The binder covers a mostly hydrophobic surface on a polyketide cyclase from Chloroflexota, where a helical stretch lies beside several strands and a short loop. The binder itself is a 63-residue minibinder with three helices.

Target sequence: MGTIQEVTLIAGSQDQVWKAVVDYPARTRWWPRVKEARLLDEGPLQVGSRIRLKVDKDQFTSTVVEVHPPERLVLLVKGPGFRVTHSYRLQPTGVKTEVTMSGEYGGLIGSLVVRFMQRSVRRDLTDELAALKGAAEASSAE

Starting binder sequence: SEEEEEEEDEEMAEILEDVSPMEVLFYLAAALAGSKLTKKKNKKALRKLVKELKEERERRRRQ

The two are predicted to dock like this:
């Protein structure tokens, strides 16, 4: 199992950034790669909550396996031969928030991604962080 | 040999350079569900599947 992560600073409070992170339907408005983002369960995100996503051409369901507002969210996608967690950790830093976004890849096929595709994974993490930063900072300015 | 393994690893990384990690995960998972890939960790079979994915992507671009 291997972990790849990226970090950015976002101009906004921890609560403001957290709202952007957990508002999955809004992602279709600020991150063009997300074509569909739908909550399959009612209420705020909790362990077991399911999120149906279409990112580029790939459709899948993520399941919340850890959530501690306003600081940590962990999602799981798994299938034959792989397990991927995608996680967020928010830490206040003065008037800003440091966001660490991580991907953990397990199983036979997940290990291949870490071995051969680290650059592509980092690119995806960096791309999401930049989009999140833009969205969260735009909301703060309003 | 270690030298041959390094060349094959570099070739694999080049093949996958412009492919999405999620696309690879789902493509290979589907292949695994239809075969016994995990019982034989065969790098050659994996390379073949990845090249087929790349050819399919190229065929789609030409349409």
């Amino acid at each position: 199992m291997g972990t790849i992560q990226e970090v950015t600073l976002i101009a906004g409070s921890q609560d403001q950034v957290w709202k952007a992170v957990v508002d999955y339907p809004a992602r279709t408005r600020w991150w063009p790669r997300v074509k569909e983002a739908r909550l399959l369960d009612e209420g705020p995100l909790q362990v077991g909550s399911r999120i149906r996503l279409k990112v580029d051409k790939d459709q899948f369901t993520s399941t919340v396996v850890e959530v501690h507002p306003p600081e940590r969210l962990v999602l799981l996608v798994k299938g034959p031969g792989f397990r991927v967690t995608h996680s967020y950790r928010l830490q206040p830093t003065g008037v800003k928030t440091e966001v660490t976004m991580s991907g953990e890849y397990g199983g036979l096929i997940g290990s291949l991604v870490v071995r051969f595709m680290q650059r592509s994974v980092r690119r995806d993490l960096t791309d999401e962080l930049a989009a999140l930063k833009g969205a969260a900072e735009a909301s703060s300015a309003e | 040999s270690e030298e041959e393994e390094e060349e094959e690893d570099e070739e694999m990384a080049e093949i996958l350079e412009d492919v999405s990690p999620m696309e690879v995960l789902f493509y290979l998972a589907a292949a695994l569900a239809g075969s016994k890939l995990t019982k034989k960790k065969n790098k050659k079979a994996l390379r073949k599947l990845v090249k087929e994915l790349k050819e399919e992507r190229e065929r789609r671009r030409r349409q």

At the start, binder helix 1 lies against the target's Phe116 and Met117, and its acidic residues pair with Arg115, Arg119 and Arg123. Helix 2 covers the target's Phe60, Pro80, Phe82, Tyr105, Ile109 and Val113, while helix 3 reaches Leu108 and Leu112. Every edit is to the binder, and each variant is built on and compared with the best design so far. All structures and binding effects here are computed, and only experiments could confirm them.

## Variant 1: Leu25Gln

Leu25Gln is predicted to impair binding severely. In helix 2, the leucine nestles among the target's Phe82, Tyr105, Ile109 and Val113, whereas the glutamine variant has no reliable placement on the target. A polar amide is probably costly to bury among these residues, so leucine stays.

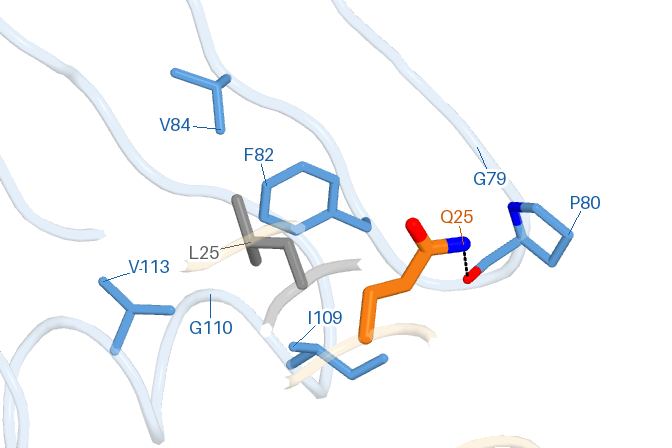
Leu25Gln near the target's Phe82, Ile109 and Val113, with the old side chain gray, the new one orange and target residues blue. Each close-up shows one of several predicted models, with close polar atoms joined by dashes; some don't hold up in repeat predictions, and the text doesn't count them.

## Variant 2: Leu46Phe

Leu46Phe leaves predicted binding about the same. This helix 3 leucine touches the target's Leu112, and the larger ring reaches Phe116 too. Elsewhere, binder Val24, Leu37 and Lys43 pick up packing contacts. More contact need not mean a better design, and the edit is not kept.

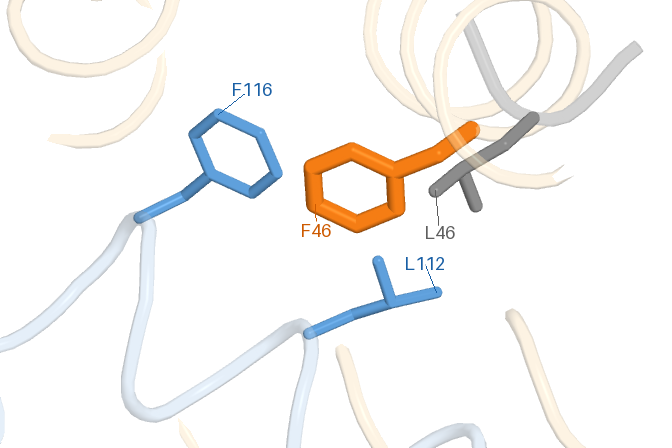
Leu46Phe beside the target's Leu112 and Phe116.

## Variant 3: Ala13Arg

Ala13Arg is predicted to improve binding. From helix 1, alanine only grazes the target's Phe116. Arginine lies against that ring and hydrogen-bonds to the backbone of the target's Arg115. Its long aliphatic stem and polar tip plausibly let it serve both purposes, and the variant becomes the best design so far.

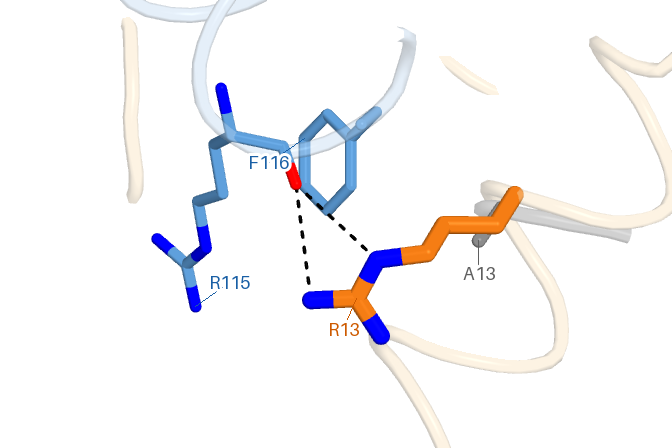
Ala13Arg with the target's Arg115 and Phe116.

## Variant 4: Leu46Phe

With Arg13 in place, Leu46Phe again makes little difference to predicted binding. As before, the ring keeps the target's Leu112 and adds Phe116. Leucine seems to supply enough hydrophobic surface here, and it remains.

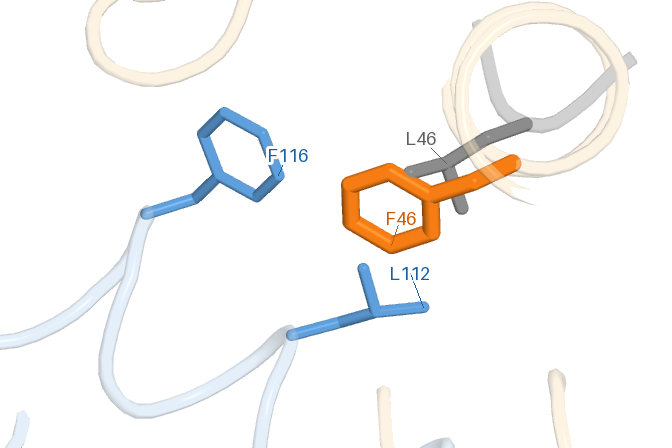
Leu46Phe next to the target's Leu112 and Phe116.

## Variant 5: Ala29Leu

The prediction for Ala29Leu is impaired binding. This helix 2 alanine fits against the target's Pro80 and Phe82. Leucine keeps Pro80 but trades Phe82 for Ile109, while binder Leu32 loses its own contact with Ile109. The larger side chain may crowd a close fit, so alanine is retained.

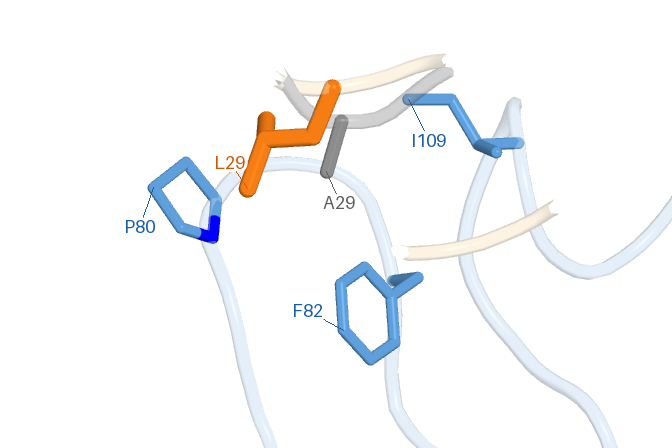
Ala29Leu among the target's Pro80, Phe82 and Ile109.

## Variant 6: Leu25His

Leu25His is predicted to impair binding. Histidine holds on to the target's Phe82 and Ile109 and adds Gly81, but gives up Tyr105 and Val113. Binder Pro21 shifts toward those two residues and away from Ser120 and Val121, and binder Phe26 loses Phe60. The flat, polar ring appears to replace leucine only in part, and it is dropped.

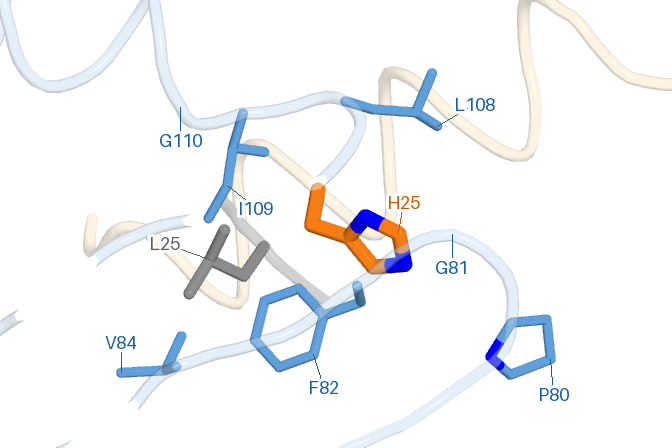
Leu25His near the target's Gly81, Phe82 and Ile109.

## Variant 7: Ile15Val

Predicted binding is essentially unchanged by Ile15Val. Neither side chain at this helix 1 position makes lasting contact with the target, which may be why removing a carbon matters so little. Isoleucine stays.

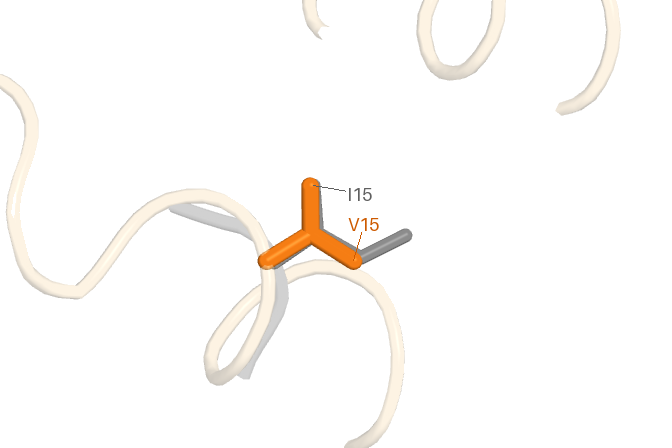
Ile15Val, with no target residue close enough to be drawn.

## Variant 8: Glu17Gln, Glu23Met, Phe26Tyr and Leu28Arg

Together, Glu17Gln, Glu23Met, Phe26Tyr and Leu28Arg are predicted to impair binding greatly. Beforehand, Glu17 in helix 1 pairs with the target's Arg119. In helix 2, Glu23 sits near the target's Asp58, Phe26 rests on Phe60 and Phe82, and Leu28 meets Ile109.

The variant's position on the target is too uncertain to assign new contacts. A charge beside Ile109 could be unfavorable, but no single edit can be blamed, and none is kept.

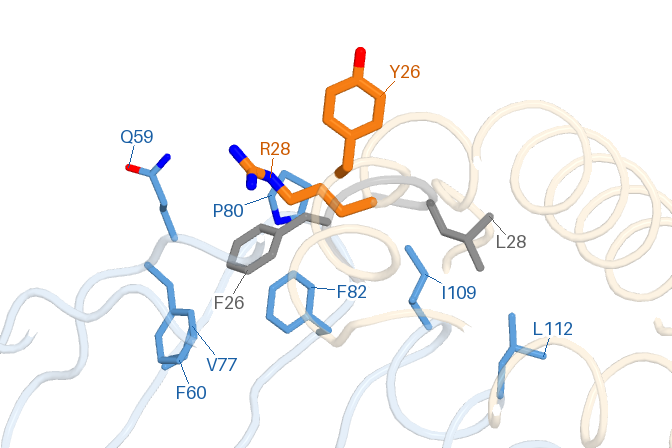
Phe26Tyr and Leu28Arg near the target's Phe60, Phe82 and Ile109, with the variant laid onto the earlier design's pose.

## Variant 9: Glu23Ala

Glu23Ala is predicted to improve binding greatly. Glutamate holds a negative charge close to the target's Asp58, whereas alanine only brushes that residue, so relief of repulsion is the likely explanation. Binder Val19 also gains a backbone hydrogen bond to the target's Ser120, and binder Leu37 meets Ile109, although binder Arg13 now lies near the like charge of Arg115. This becomes the best design so far.

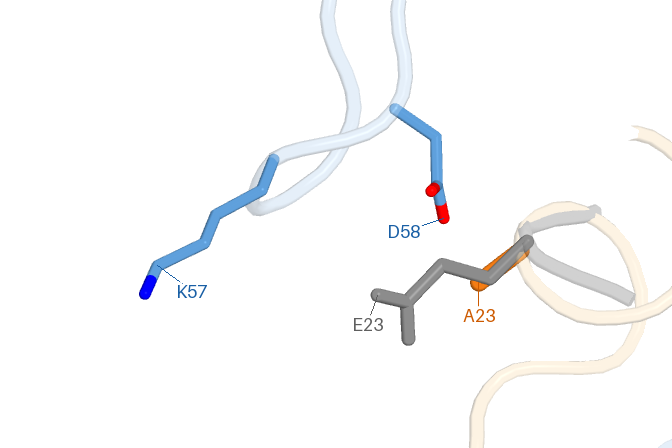
Ala replacing Glu at binder position 23, beside the target's Lys57 and Asp58.

## Variant 10: Glu10Lys, Arg13Tyr, Ala29Pro and Lys43Arg

For Glu10Lys, Arg13Tyr, Ala29Pro and Lys43Arg combined, the prediction is sharply impaired binding. Before the edits, Glu10 in helix 1 pairs with the target's Arg119, Arg13 bonds to the Arg115 backbone, and Ala29 fits against Pro80 and Phe82. Lys43, in helix 3, touches the target's Phe116 close to Arg115.

No dependable arrangement emerges for the variant. Reversing a charge, giving up the arginine or putting proline within a helix could each contribute, but their effects cannot be separated. The whole set is discarded.

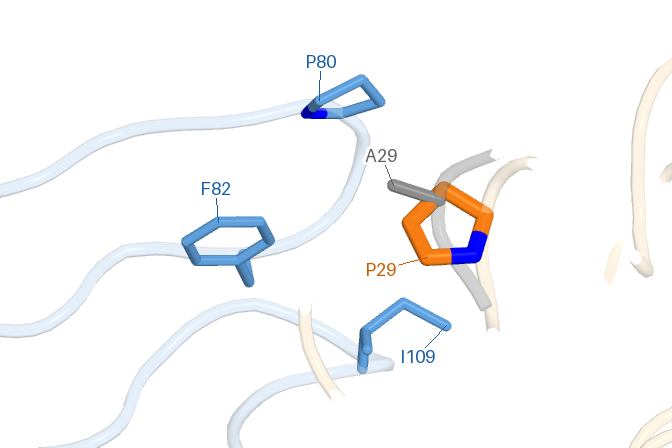
Ala29Pro near the target's Pro80, Phe82 and Ile109.

## Variant 11: Asp9Asn

Asp9Asn has no clear effect on predicted binding. The neutral amide in helix 1 still touches the target's Phe116 but loses the salt bridge to Arg115, and binder Lys43 slips off Phe116. That salt bridge appears dispensable, though with nothing gained, aspartate remains.

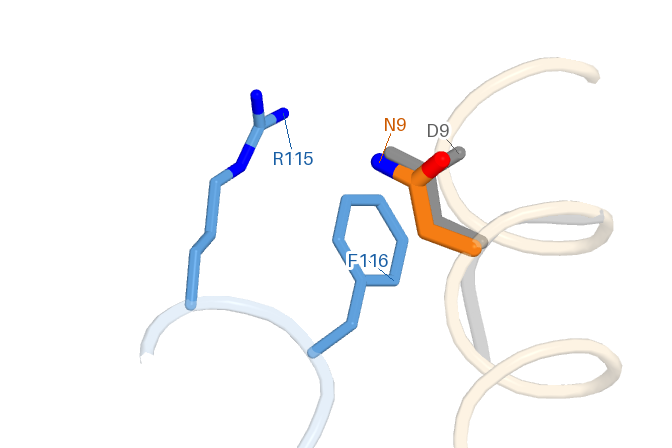
Asp9Asn beside the target's Arg115 and Phe116.

## Variant 12: Phe26Gln

With Phe26Gln, predicted binding holds steady. The ring's packing against the target's Phe60 and Phe82 gives way to a hydrogen bond with the backbone of Gln59. The two interactions may be of similar value, and the edit is not adopted here.

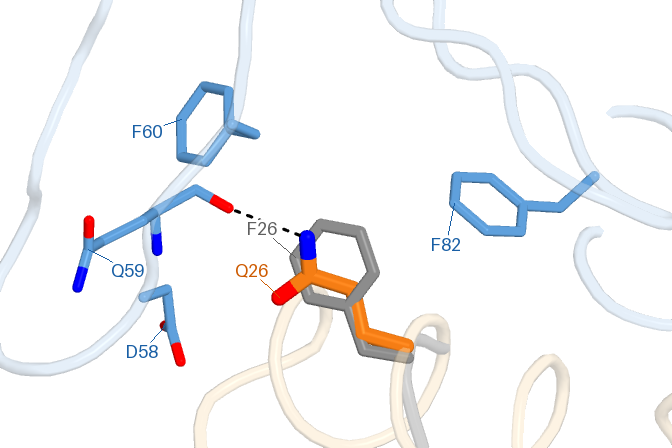
Phe26Gln with the target's Gln59, Phe60 and Phe82.

## Variant 13: Leu25Asn

Leu25Asn is predicted to impair binding severely. Leucine's contacts with the target's Phe82, Tyr105, Ile109 and Val113 are replaced by no well-defined binding arrangement. Asparagine is close to leucine in size, so this result, alongside glutamine and histidine, points to polarity as the problem. Leucine is kept.

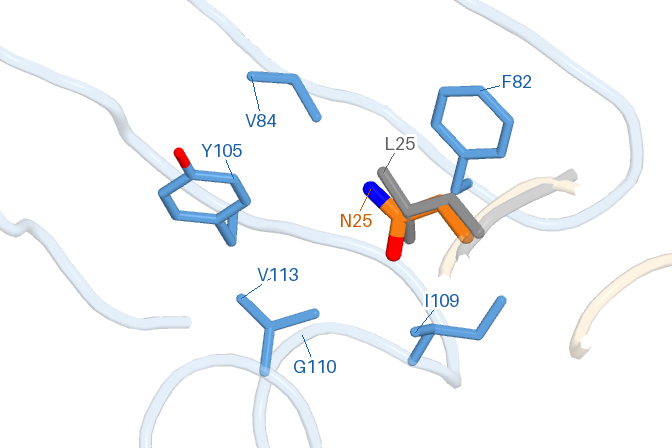
Leu25Asn among the target's Phe82, Tyr105, Ile109 and Val113.

## Variant 14: Glu17Leu

Glu17Leu is predicted neither to improve nor to impair binding. The salt bridge to the target's Arg119 disappears, but leucine still lies along that arginine and keeps the backbone hydrogen bond to Arg123. Neither remaining contact requires a charge, which may explain the tolerance. Glutamate stays in the best design so far.

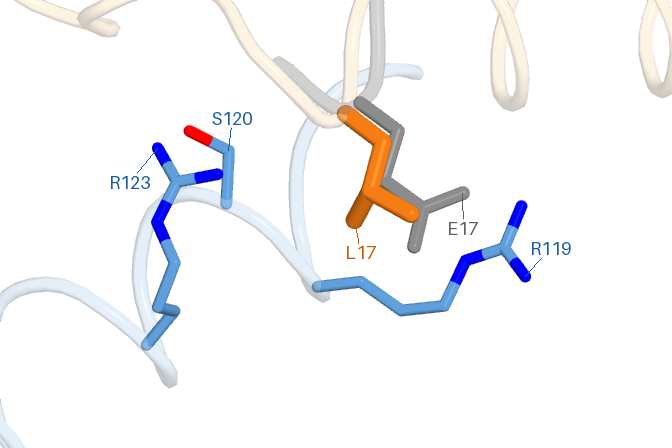
Glu17Leu near the target's Arg119, Ser120 and Arg123.

## Variant 15: Glu17Leu, Phe26Gln, Ala33Glu and Asn42Ala

As a group, Glu17Leu, Phe26Gln, Ala33Glu and Asn42Ala are predicted to improve binding. Leu17 again keeps its packing and backbone bond without the salt bridge, and Gln26 again exchanges aromatic contacts for the target's Gln59 backbone. Loop position 33 has no persistent target contact before or after. In helix 3, Asn42 skims the target's Leu108, Ile109 and Leu112, while alanine skims only the leucines.

Elsewhere, binder Glu14 gains a salt bridge to the target's Arg119, binder Val24 meets Val113 and binder Leu37 meets Leu108, while binder Val19 loses its bond to Ser120. Glu17Leu and Phe26Gln are each neutral alone, and the other edits are not tested separately, so the credit belongs to the combination. All four enter the best design so far.

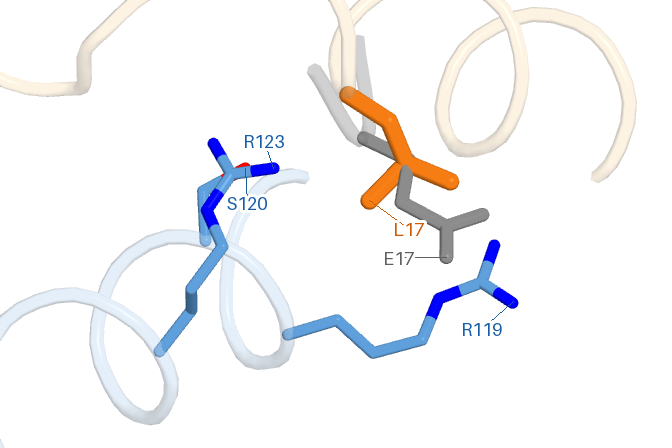
Glu17Leu alongside the target's Arg119, Ser120 and Arg123.

## Variant 16: Leu37Phe

Leu37Phe leaves predicted binding much as it is. This loop leucine touches the target's Leu108 and Ile109, and phenylalanine keeps Ile109 while swapping Leu108 for Pro80 and Gly81. Binder Glu10 also loses its salt bridge to Arg119. The exchange seems roughly even, and leucine is retained.

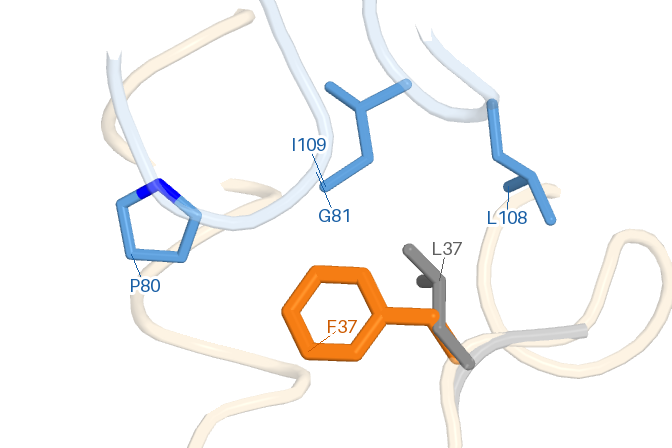
Leu37Phe near the target's Pro80, Gly81, Leu108 and Ile109.

## Variant 17: Glu14Val

Little change in binding is predicted for Glu14Val. The helix 1 glutamate pairs with the target's Arg119, whereas valine makes no sustained contact. Binder Glu10 also pairs with that arginine, perhaps softening the loss. The edit is not kept.

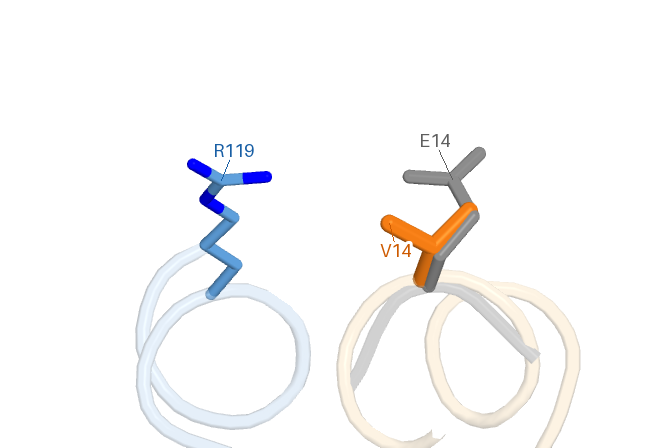
Glu14Val beside the target's Arg119.

## What the predictions favor

The best design overall is variant 15, carrying Ala13Arg, Glu17Leu, Glu23Ala, Phe26Gln, Ala33Glu and Asn42Ala. Its interface is modelled with confidence, and its predicted binding is greatly improved over the start.

Final binder sequence: SEEEEEEEDEEMREILLDVSPMAVLQYLAAALEGSKLTKKKAKKALRKLVKELKEERERRRRQ

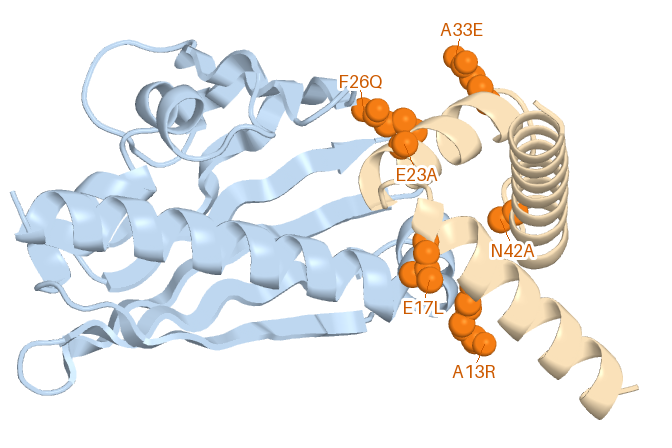
The final complex, with the target pale blue, the binder pale orange and side chains that differ from the start as orange spheres.

The predictions favor a hydrophobic center on binder helix 2, with leucine at 25 among the target's Phe82, Tyr105, Ile109 and Val113, and a small alanine at 29 against Pro80 and Phe82. Binder Pro21, Met22, Val24, Leu28 and Leu32 extend this packing, although none is tested alone. Around that center, the favored choices are arginine at 13, reaching the target's Phe116 and Arg115 backbone, and uncharged alanine at 23, beside Asp58.

Other binder positions are more forgiving. Position 26 accepts an aromatic ring or a hydrogen-bonding glutamine, 37 and 46 take leucine or phenylalanine, and the salt bridges from 9, 14 and 17 can each be lost with little predicted cost. The features these predictions argue against are a polar side chain at 25, extra bulk at 29 and a negative charge facing the target's Asp58.